Nanobody edits against an Actinomycetota anti-sigma factor antagonist

The site on this anti-sigma factor antagonist from Actinomycetota poses a mixed chemical problem. Its helices present leucines and an isoleucine among charged and small polar residues, so a binder has to cover nonpolar surface without stranding groups that need water or a partner. Every structure and every effect on binding here is computed, not measured.

Target sequence: MTGPTNDDSVTVDLDGDVIVVHGDIDMAGGPVLEAAMLQQEEQDPDGDRPLVIDLGDVSFIDSSGLRSLLGAGRRARARGSEVVLRRVGSEVARLLDITGTTSQFVIESHRG

Starting nanobody: EVQLVESGGGLVQAGGSLRLSCVASGITISDDVLAWYRQPPGNERDWVATIYETPTNYADSVKGRFTVSRDNAKNTLYLQMNSLEPEDTATYYCWDFFNKIWGQGTLVTVSS

Here is the predicted structure of the unmutated complex.
């Protein structure tokens, strides 16, 4: 049963080691992103590199999506690593700001 | 059942201090994004502060005067309010971002 989402809700691609997310990170999309993050984390158990997530095509994120990202941040710090967020749009940036969680991530600058 | 119960509100003179408590049940606060909000008489609820691990984030109007902390063993969130001003008069609520639960609120009245 996938009633609240359709095929266009969220997709996750890999560009090398970078997780590229398209669509909504919500109740339906959060688990998709979570699975992708866990898979990448298993391939770098010693935290030799940051977990990089590209959010340039993310339309929306809610509290459940934030929970997934925060979980990844916690796991990365436990490995001595970090989560890097690329191309953070205004919707995601605002959620991080109002929840006070921006410092849990490394935010890459946009390129003009 | 998930519940947040605020206490510690009351009448205090300007320049005084007050400590609010928010006791949580049905959740573990160390894994959550929690916040304090306040609702001045006749106004909407305003964000005050958020805690998720360290560091804590604060609204500009309360920086340097208010401190959020927690006691994970008691599953309790605190708001220490110093240098209170009449403008701080409001009902204070704790909020759980992940479970979308408000407490009942505790009234703080700051007299001039």
């Amino acid at each position: 049963m996938t009633g609240p989402t359709n095929d266009d809700s969220v997709t996750v691609d890999l560009d090398g080691d970078v997780i590229v997310v398209h669509g909504d990170i919500d109740m339906a999309g959060g688990p998709v992103l979570e699975a992708a993050m866990l898979q990448q984390e298993e391939q770098d158990p010693d935290g030799d590199r940051p977990l990089v997530i590209d959010l340039g095509d993310v339309s929306f994120i809610d509290s459940s999506g934030l929970r997934s990202l925060l979980g990844a941040g916690r796991r990365a710090r436990a490995r001595g690593s970090e989560v890097v967020l690329r191309r953070v749009g205004s919707e995601v940036a605002r959620l991080l700001d109002i929840t006070g969680t921006t410092s849990q991530f490394v935010i890459e600058s946009h390129r003009g | 059942e998930v519940q947040l119960v605020e206490s510690g509100g009351g009448l205090v003179q300007a320049g005084g201090s007050l400590r609010l408590s928010c006791v949580a049940s049905g959740i573990t606060i160390s894994d959550d994004v929690l916040a304090w909000y306040r609702q001045p008489p006749g106004n909407e609820r305003d964000w005050v502060a958020t805690i998720y691990e360290t560091p804590t984030n604060y609204a500009d109007s309360v920086k340097g005067r208010f401190t959020v902390s927690r006691d994970n063993a008691k599953n309790t969130l605190y708001l220490q309010m110093n240098s209170l001003e009449p403008e701080d008069t409001a009902t204070y609520y704790c909020w759980d971002f992940f479970n979308k639960i408000w407490g009942q609120g505790t009234l703080v009245t700051v007299s001039s």

Numbering runs sequentially along each chain and follows no antibody scheme. All edits are in the binder, and each mutant is compared with the parent, the best design so far. The starting nanobody cannot be placed on the target with confidence.

Mutant 1. Y52M replaces an aromatic ring in CDR2 with a flexible thioether. With the parent unplaced, Y52 has no assignable contacts. Should the binder carry Y52M, its predicted affinity falls. The mutant has no reliable pose either, so no contact explains the drop, and the tyrosine stays.

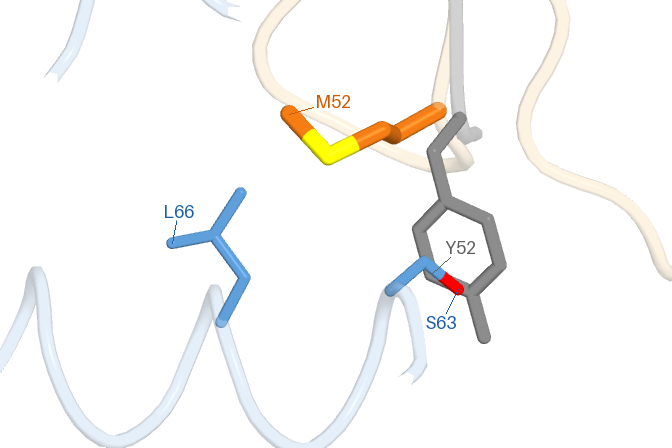
Y52M near target S63 and L66, with the old binder laid onto the new pose, the old side chain gray, the new one orange and target residues blue. Dashes in these pictures mark polar contacts in a single prediction; the text follows the consensus of the predictions, so the two can differ.

Mutant 2. Y52H/F97Y puts a smaller, more polar ring in CDR2 and adds a hydroxyl in CDR3. Neither old residue has defined partners. Relative to the parent, the pair makes a poorer predicted binder. Placement remains uncertain, leaving no structural explanation, and both edits are dropped.

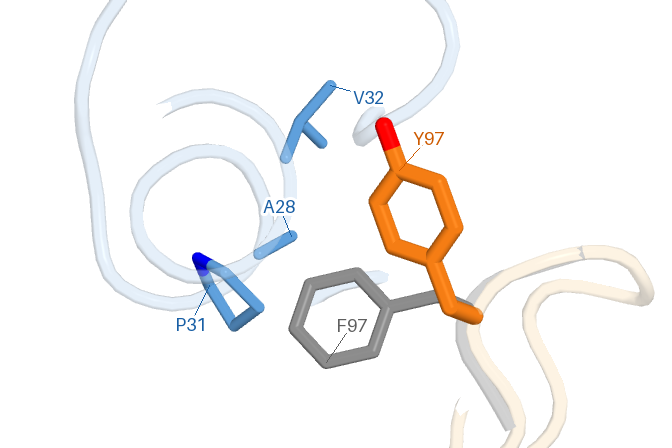
F97Y near target A28, P31 and V32, with the old binder laid onto the new pose.

Mutant 3. E53D/K100N shortens an acid in CDR2 and removes a positive charge from CDR3, again at positions without assignable contacts. Predicted binding surpasses the parent's, and a confident pose appears. Binder D53 forms salt bridges with target R74 and R77, while binder N100 makes no lasting contact. The shorter acid may hold its charge more firmly against the arginines, and losing the lysine may ease repulsion, but neither edit is tested separately. This mutant becomes the parent.

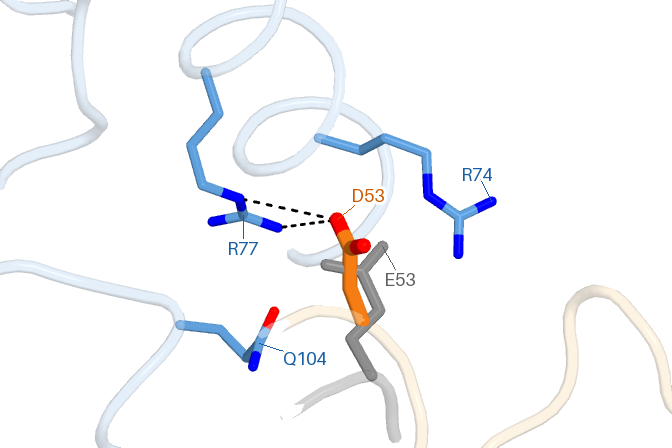
E53D with target R74, R77 and Q104.

Mutant 4. N57F exchanges an amide for a phenyl ring in CDR2. Binder N57 rests against target G100 and hydrogen-bonds to its backbone and to target S103. By prediction, this mutant may well bind far less tightly than the parent. The pose becomes unreliable, probably because a bulky ring fits poorly against the loop and can replace neither hydrogen bond. N57 stays.

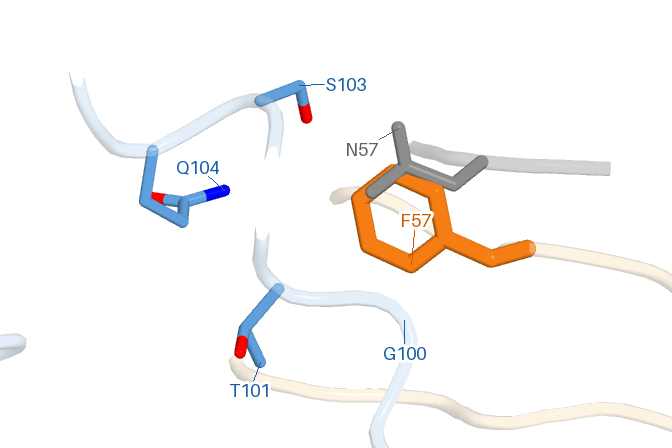
N57F with target G100, T101, S103 and Q104.

Mutant 5. F97L/F98L makes two CDR3 aromatics aliphatic. Binder F97 lies against target S63, L66, L95 and T99, and binder F98 against target R67. With both leucines in place, computed affinity falls. No dependable pose remains. Leucine is still hydrophobic, so the reach and flat face of at least one ring seem to matter. The parent is unchanged.

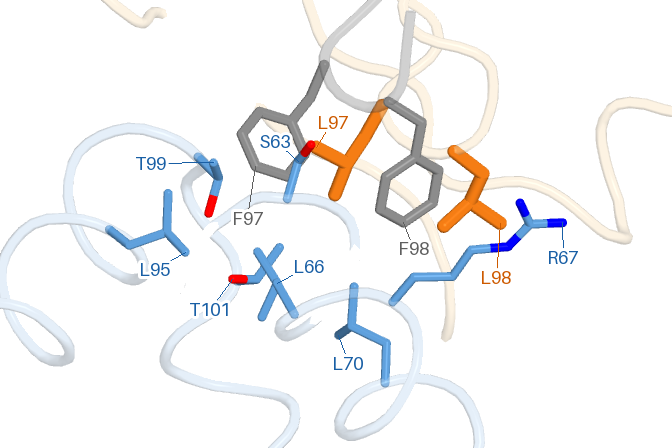
F97L/F98L with target S63, L66, R67, L70, L95 and T99.

Mutant 6. Y52L/F97I also swaps two rings for branched chains. Binder Y52 touches target L70, R74 and Q104, while binder F97 covers target S63, L66, L95 and T99. The pair yields a poorer predicted binder than the parent. Binder L52 meets target L70, T101 and Q104, but binder I97 reaches only target T99. Binder D31 loses its salt bridge to target R74, and binder V33 leaves target T101. The smaller side chains apparently cover less surface and disturb their neighbours. Neither is kept.

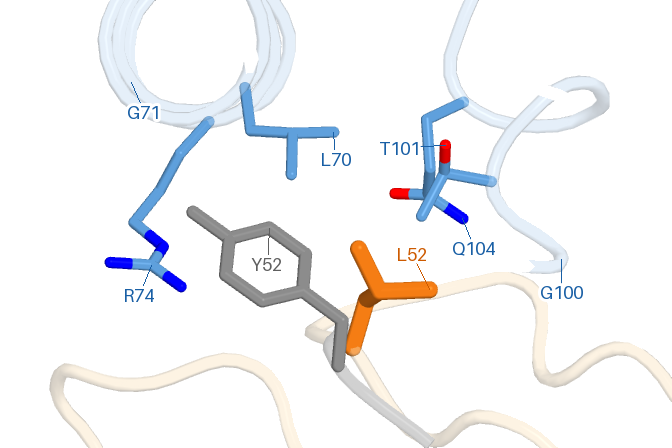
Y52L with target L70, R74, T101 and Q104.

Mutant 7. Y52L now comes alone, removing the ring that lies against target L70, R74 and Q104. Modelled binding trails the parent's. This time there is no trustworthy pose, and the contacts do not explain why the preceding double mutant retains one. Hydrophobicity alone seems insufficient at this position, and the tyrosine is retained.

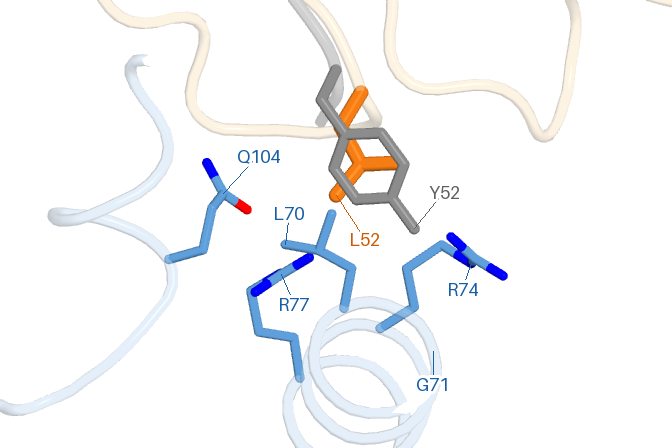
Y52L with target L70, G71, R74, R77 and Q104.

Mutant 8. D31V/Y52Q removes the CDR1 acid that pairs with target R74 and puts an amide in place of the ring touching target L70, R74 and Q104. The prediction is that this mutant may well bind much more weakly than the parent. It cannot be placed reliably. Losing charge pairing and aromatic packing around the same arginine could account for this, though the two effects cannot be separated. Both edits are discarded.

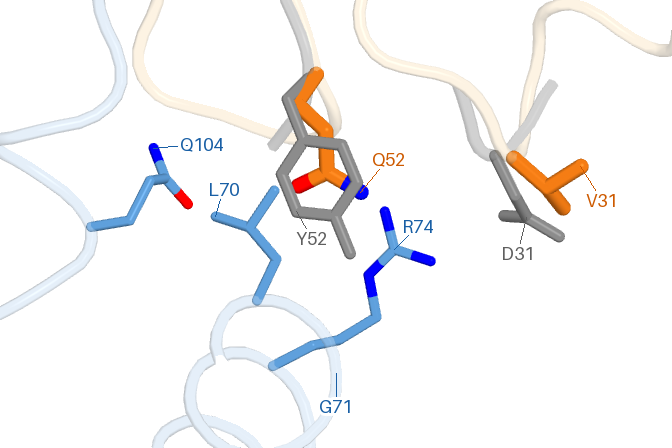
D31V/Y52Q laid onto the parent's pose, with target L70, G71, R74 and Q104.

Mutant 9. D31W replaces that same acid, the salt-bridge partner of target R74, with an indole. Should the binder carry D31W, its expected affinity falls. Binder W31 does lie against target R74, but that contact apparently repays less than the lost charge pair. D31 stays.

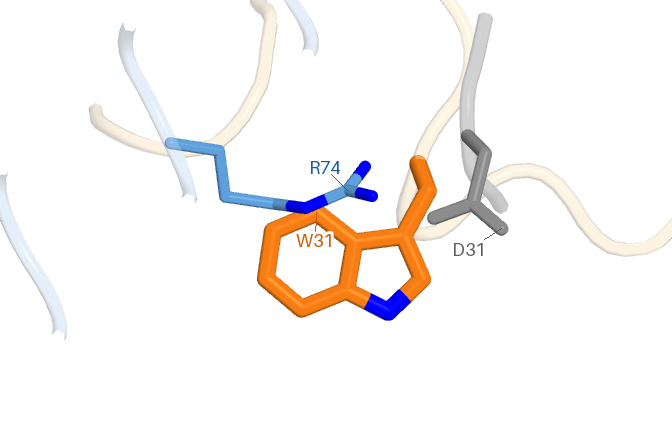
D31W with target R74.

Mutant 10. T50V/Y52N alters two CDR2 residues. Binder T50 sits against target T99 and G100 and hydrogen-bonds to the T99 backbone, while binder Y52 contacts target L70, R74 and Q104. Relative to the parent, this is a far poorer predicted binder. Confidence in the pose is lost. Valine keeps threonine's bulk without its hydroxyl, and asparagine offers little to cover a leucine, so either could contribute. The parent stands.

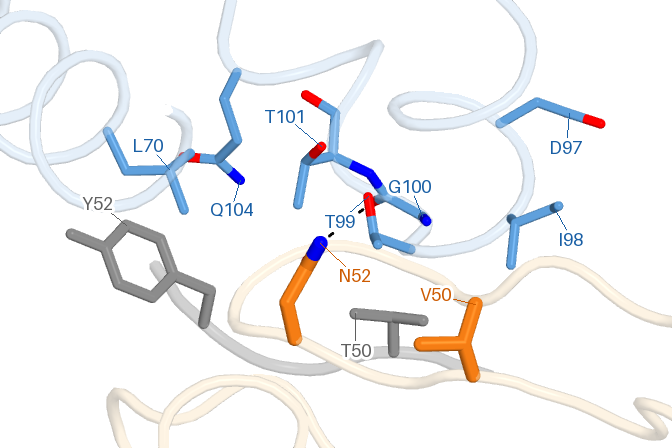
T50V/Y52N with target L70, T99, G100 and Q104.

Mutant 11. T50A/P55I trims the threonine bonded to the target T99 backbone and replaces a CDR2 proline whose backbone hydrogen-bonds to target Q104. Computed binding exceeds the parent's. Binder A50 gives up the hydrogen bond and touches only target G100. Binder I55 keeps its backbone bond and adds packing against target R77, S103 and Q104. Nearby, binder Y52 gains a backbone hydrogen bond to target Q104, and binder N57 settles against target S103. CDR2 plausibly seats more closely, although neither edit can be credited alone. Both are carried forward.

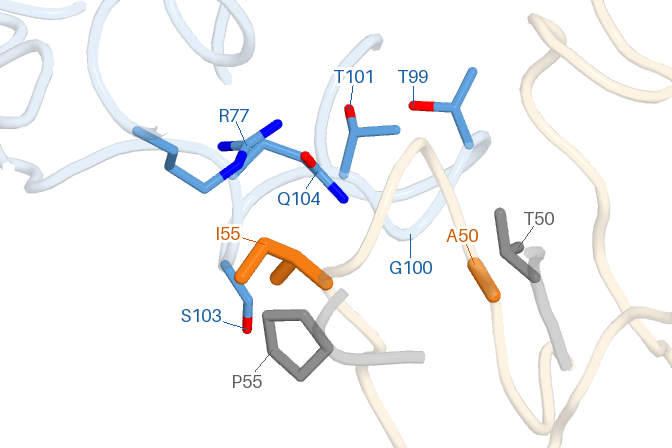
T50A/P55I with target R77, T99, G100, S103 and Q104.

Mutant 12. A50D/F98Y adds polar groups at two nonpolar contacts. Binder A50 touches target G100, and binder F98 now spans target S63, R67 and L70. This mutant may well bind far less tightly than the parent, according to the prediction. No credible pose results. A carboxylate pressed against the glycine would probably shed water without finding a countercharge, and the added hydroxyl may also fit badly. Neither edit is adopted.

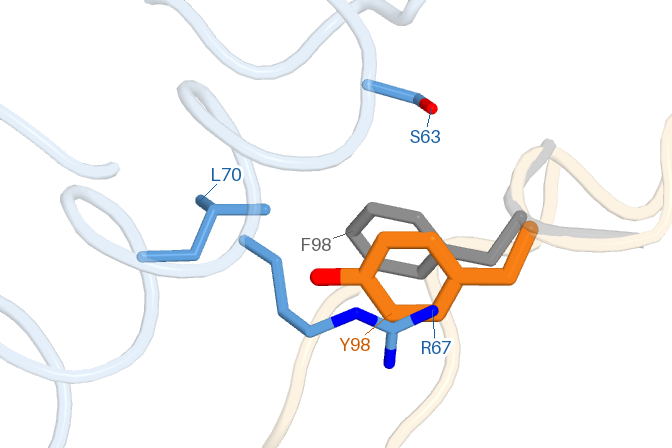
F98Y laid onto the parent's pose, with target S63, R67 and L70.

Mutant 13. Y52D/F98L removes two rings that share target L70. Binder Y52 also packs against target Q104 and bonds to it through its own backbone, while binder F98 also meets target S63 and R67. With these edits, predicted affinity falls sharply. The pose is uncertain. Uncovering the leucine from both sides is a likely cause, and the nearby arginines do not appear to rescue an acid here. Both rings stay.

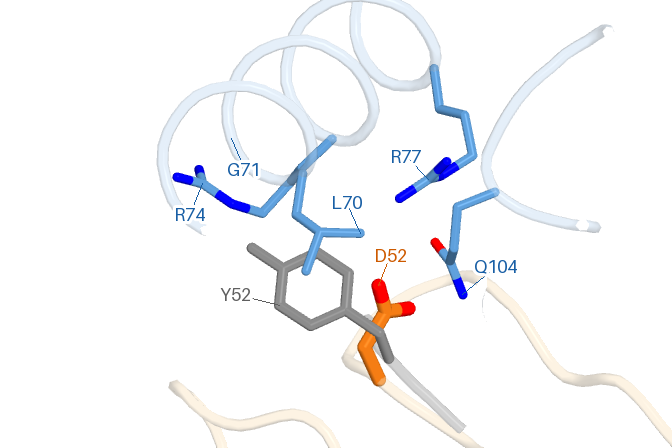
Y52D laid onto the parent's pose, with target L70, R74, R77 and Q104.

Mutant 14. V33M/Y52N lengthens the CDR1 residue touching target T101 and shrinks the one against target L70 and Q104. Compared with the parent, the pair gives a much poorer modelled binder. It has no settled placement. Methionine may crowd the threonine, but Y52N is shared with mutant 10 and could be responsible by itself. The parent is kept.

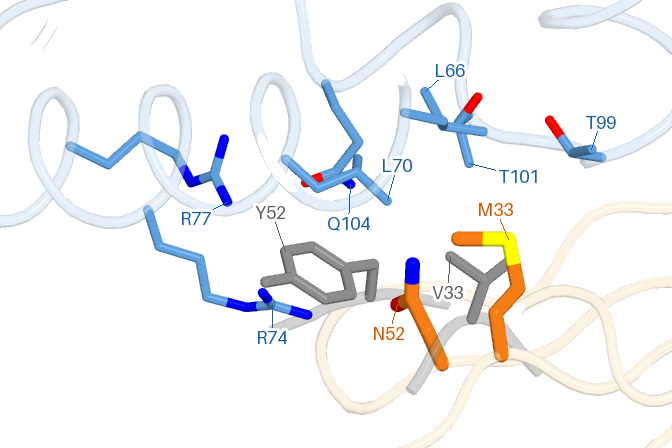
V33M/Y52N with target L70, T101 and Q104.

Mutant 15. N57F/F98Y replaces the amide that hydrogen-bonds to target S103 and the G100 backbone, and adds a hydroxyl to the ring on target S63, R67 and L70. Predicted binding lags far behind the parent's. The pose is again unresolved. N57F alone has a similar effect in mutant 4, so the missing hydrogen bonds may suffice, and little can be concluded about F98Y. Both are dropped.

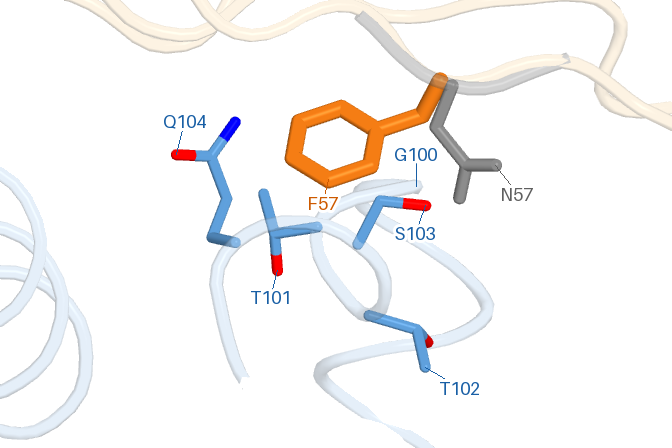
N57F laid onto the parent's pose, with target G100, T101, S103 and Q104.

Mutant 16. I55F enlarges the residue that packs against target R77, S103 and Q104 and makes a backbone bond to Q104. Taken alone, I55F may well weaken predicted binding relative to the parent. Binder F55 retains only the packing on target Q104. Binder W47 moves from target G100 to I98, taking over a hydrogen bond to that residue's backbone from binder Y37. Binder A50 gains target T99, and binder V33 loses target T101. The ring seems to fit poorly enough to shift the whole interface, so I55 stays.

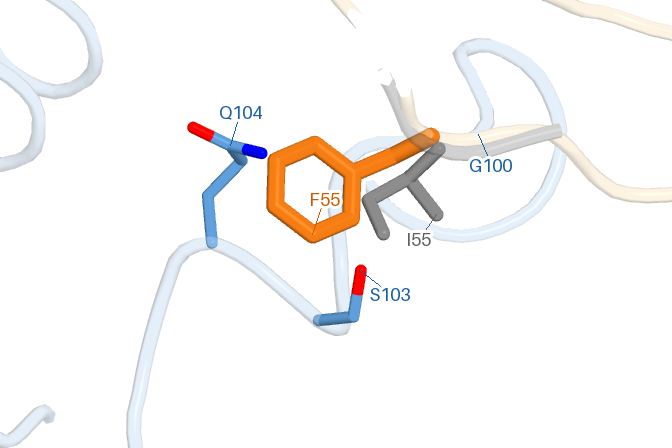
I55F with target G100, S103 and Q104, the old binder laid onto the new pose.

Mutant 17. A35V adds two methyl groups to a CDR1 residue with no persistent target contact. Should the binder carry A35V, its predicted affinity rises. Binder V35 now reaches target T99, while binder F98 loses its contact with target S63. Valine probably fills a small gap that alanine leaves open, and the edit is kept.

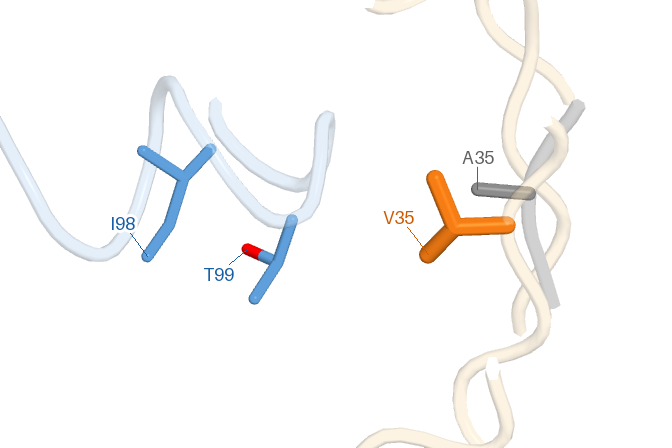
A35V with target I98 and T99.

The best design overall is mutant 17, carrying A35V/T50A/E53D/P55I/K100N. It has a confidently modelled interface and is predicted to bind far better than the start.

Final nanobody: EVQLVESGGGLVQAGGSLRLSCVASGITISDDVLVWYRQPPGNERDWVAAIYDTITNYADSVKGRFTVSRDNAKNTLYLQMNSLEPEDTATYYCWDFFNNIWGQGTLVTVSS

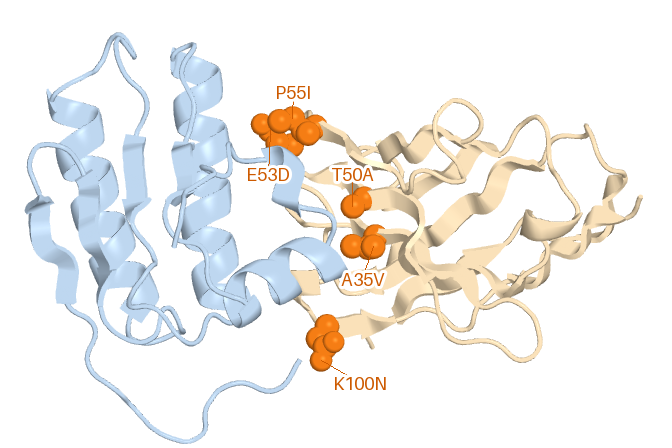
The final complex, with the target pale blue, the binder pale orange and side chains that differ from the start as orange spheres.

The predictions favor aromatic cover over the target's nonpolar surface. Binder F97 lies on target S63, L66, L95 and T99, binder F98 on target R67 and L70, and binder Y52 on target L70 and Q104. Binder W95, never edited, covers target I98 and T99.

Around target I98 through T101, they favor close fit and backbone hydrogen bonds. Compact binder residues V35, A50 and V33 meet target T99, G100 and T101, respectively, and framework W47 also rests on that glycine. Binder Y37 and N57 bond to the backbones of target I98 and G100.

At the charged edge, they favor a short acid at binder 53, paired with target R77 and touching R74, beside an isoleucine at binder 55 that packs on target R77, S103 and Q104. Aspartate is preferred at binder 31 where tested, although its salt bridge is not among the final design's steady contacts.

The predictions argue against replacing binder Y52 or putting phenylalanine at binder 55 or 57. On evidence from paired edits only, they also discourage changing binder F97 or F98 and placing a charge at binder 50.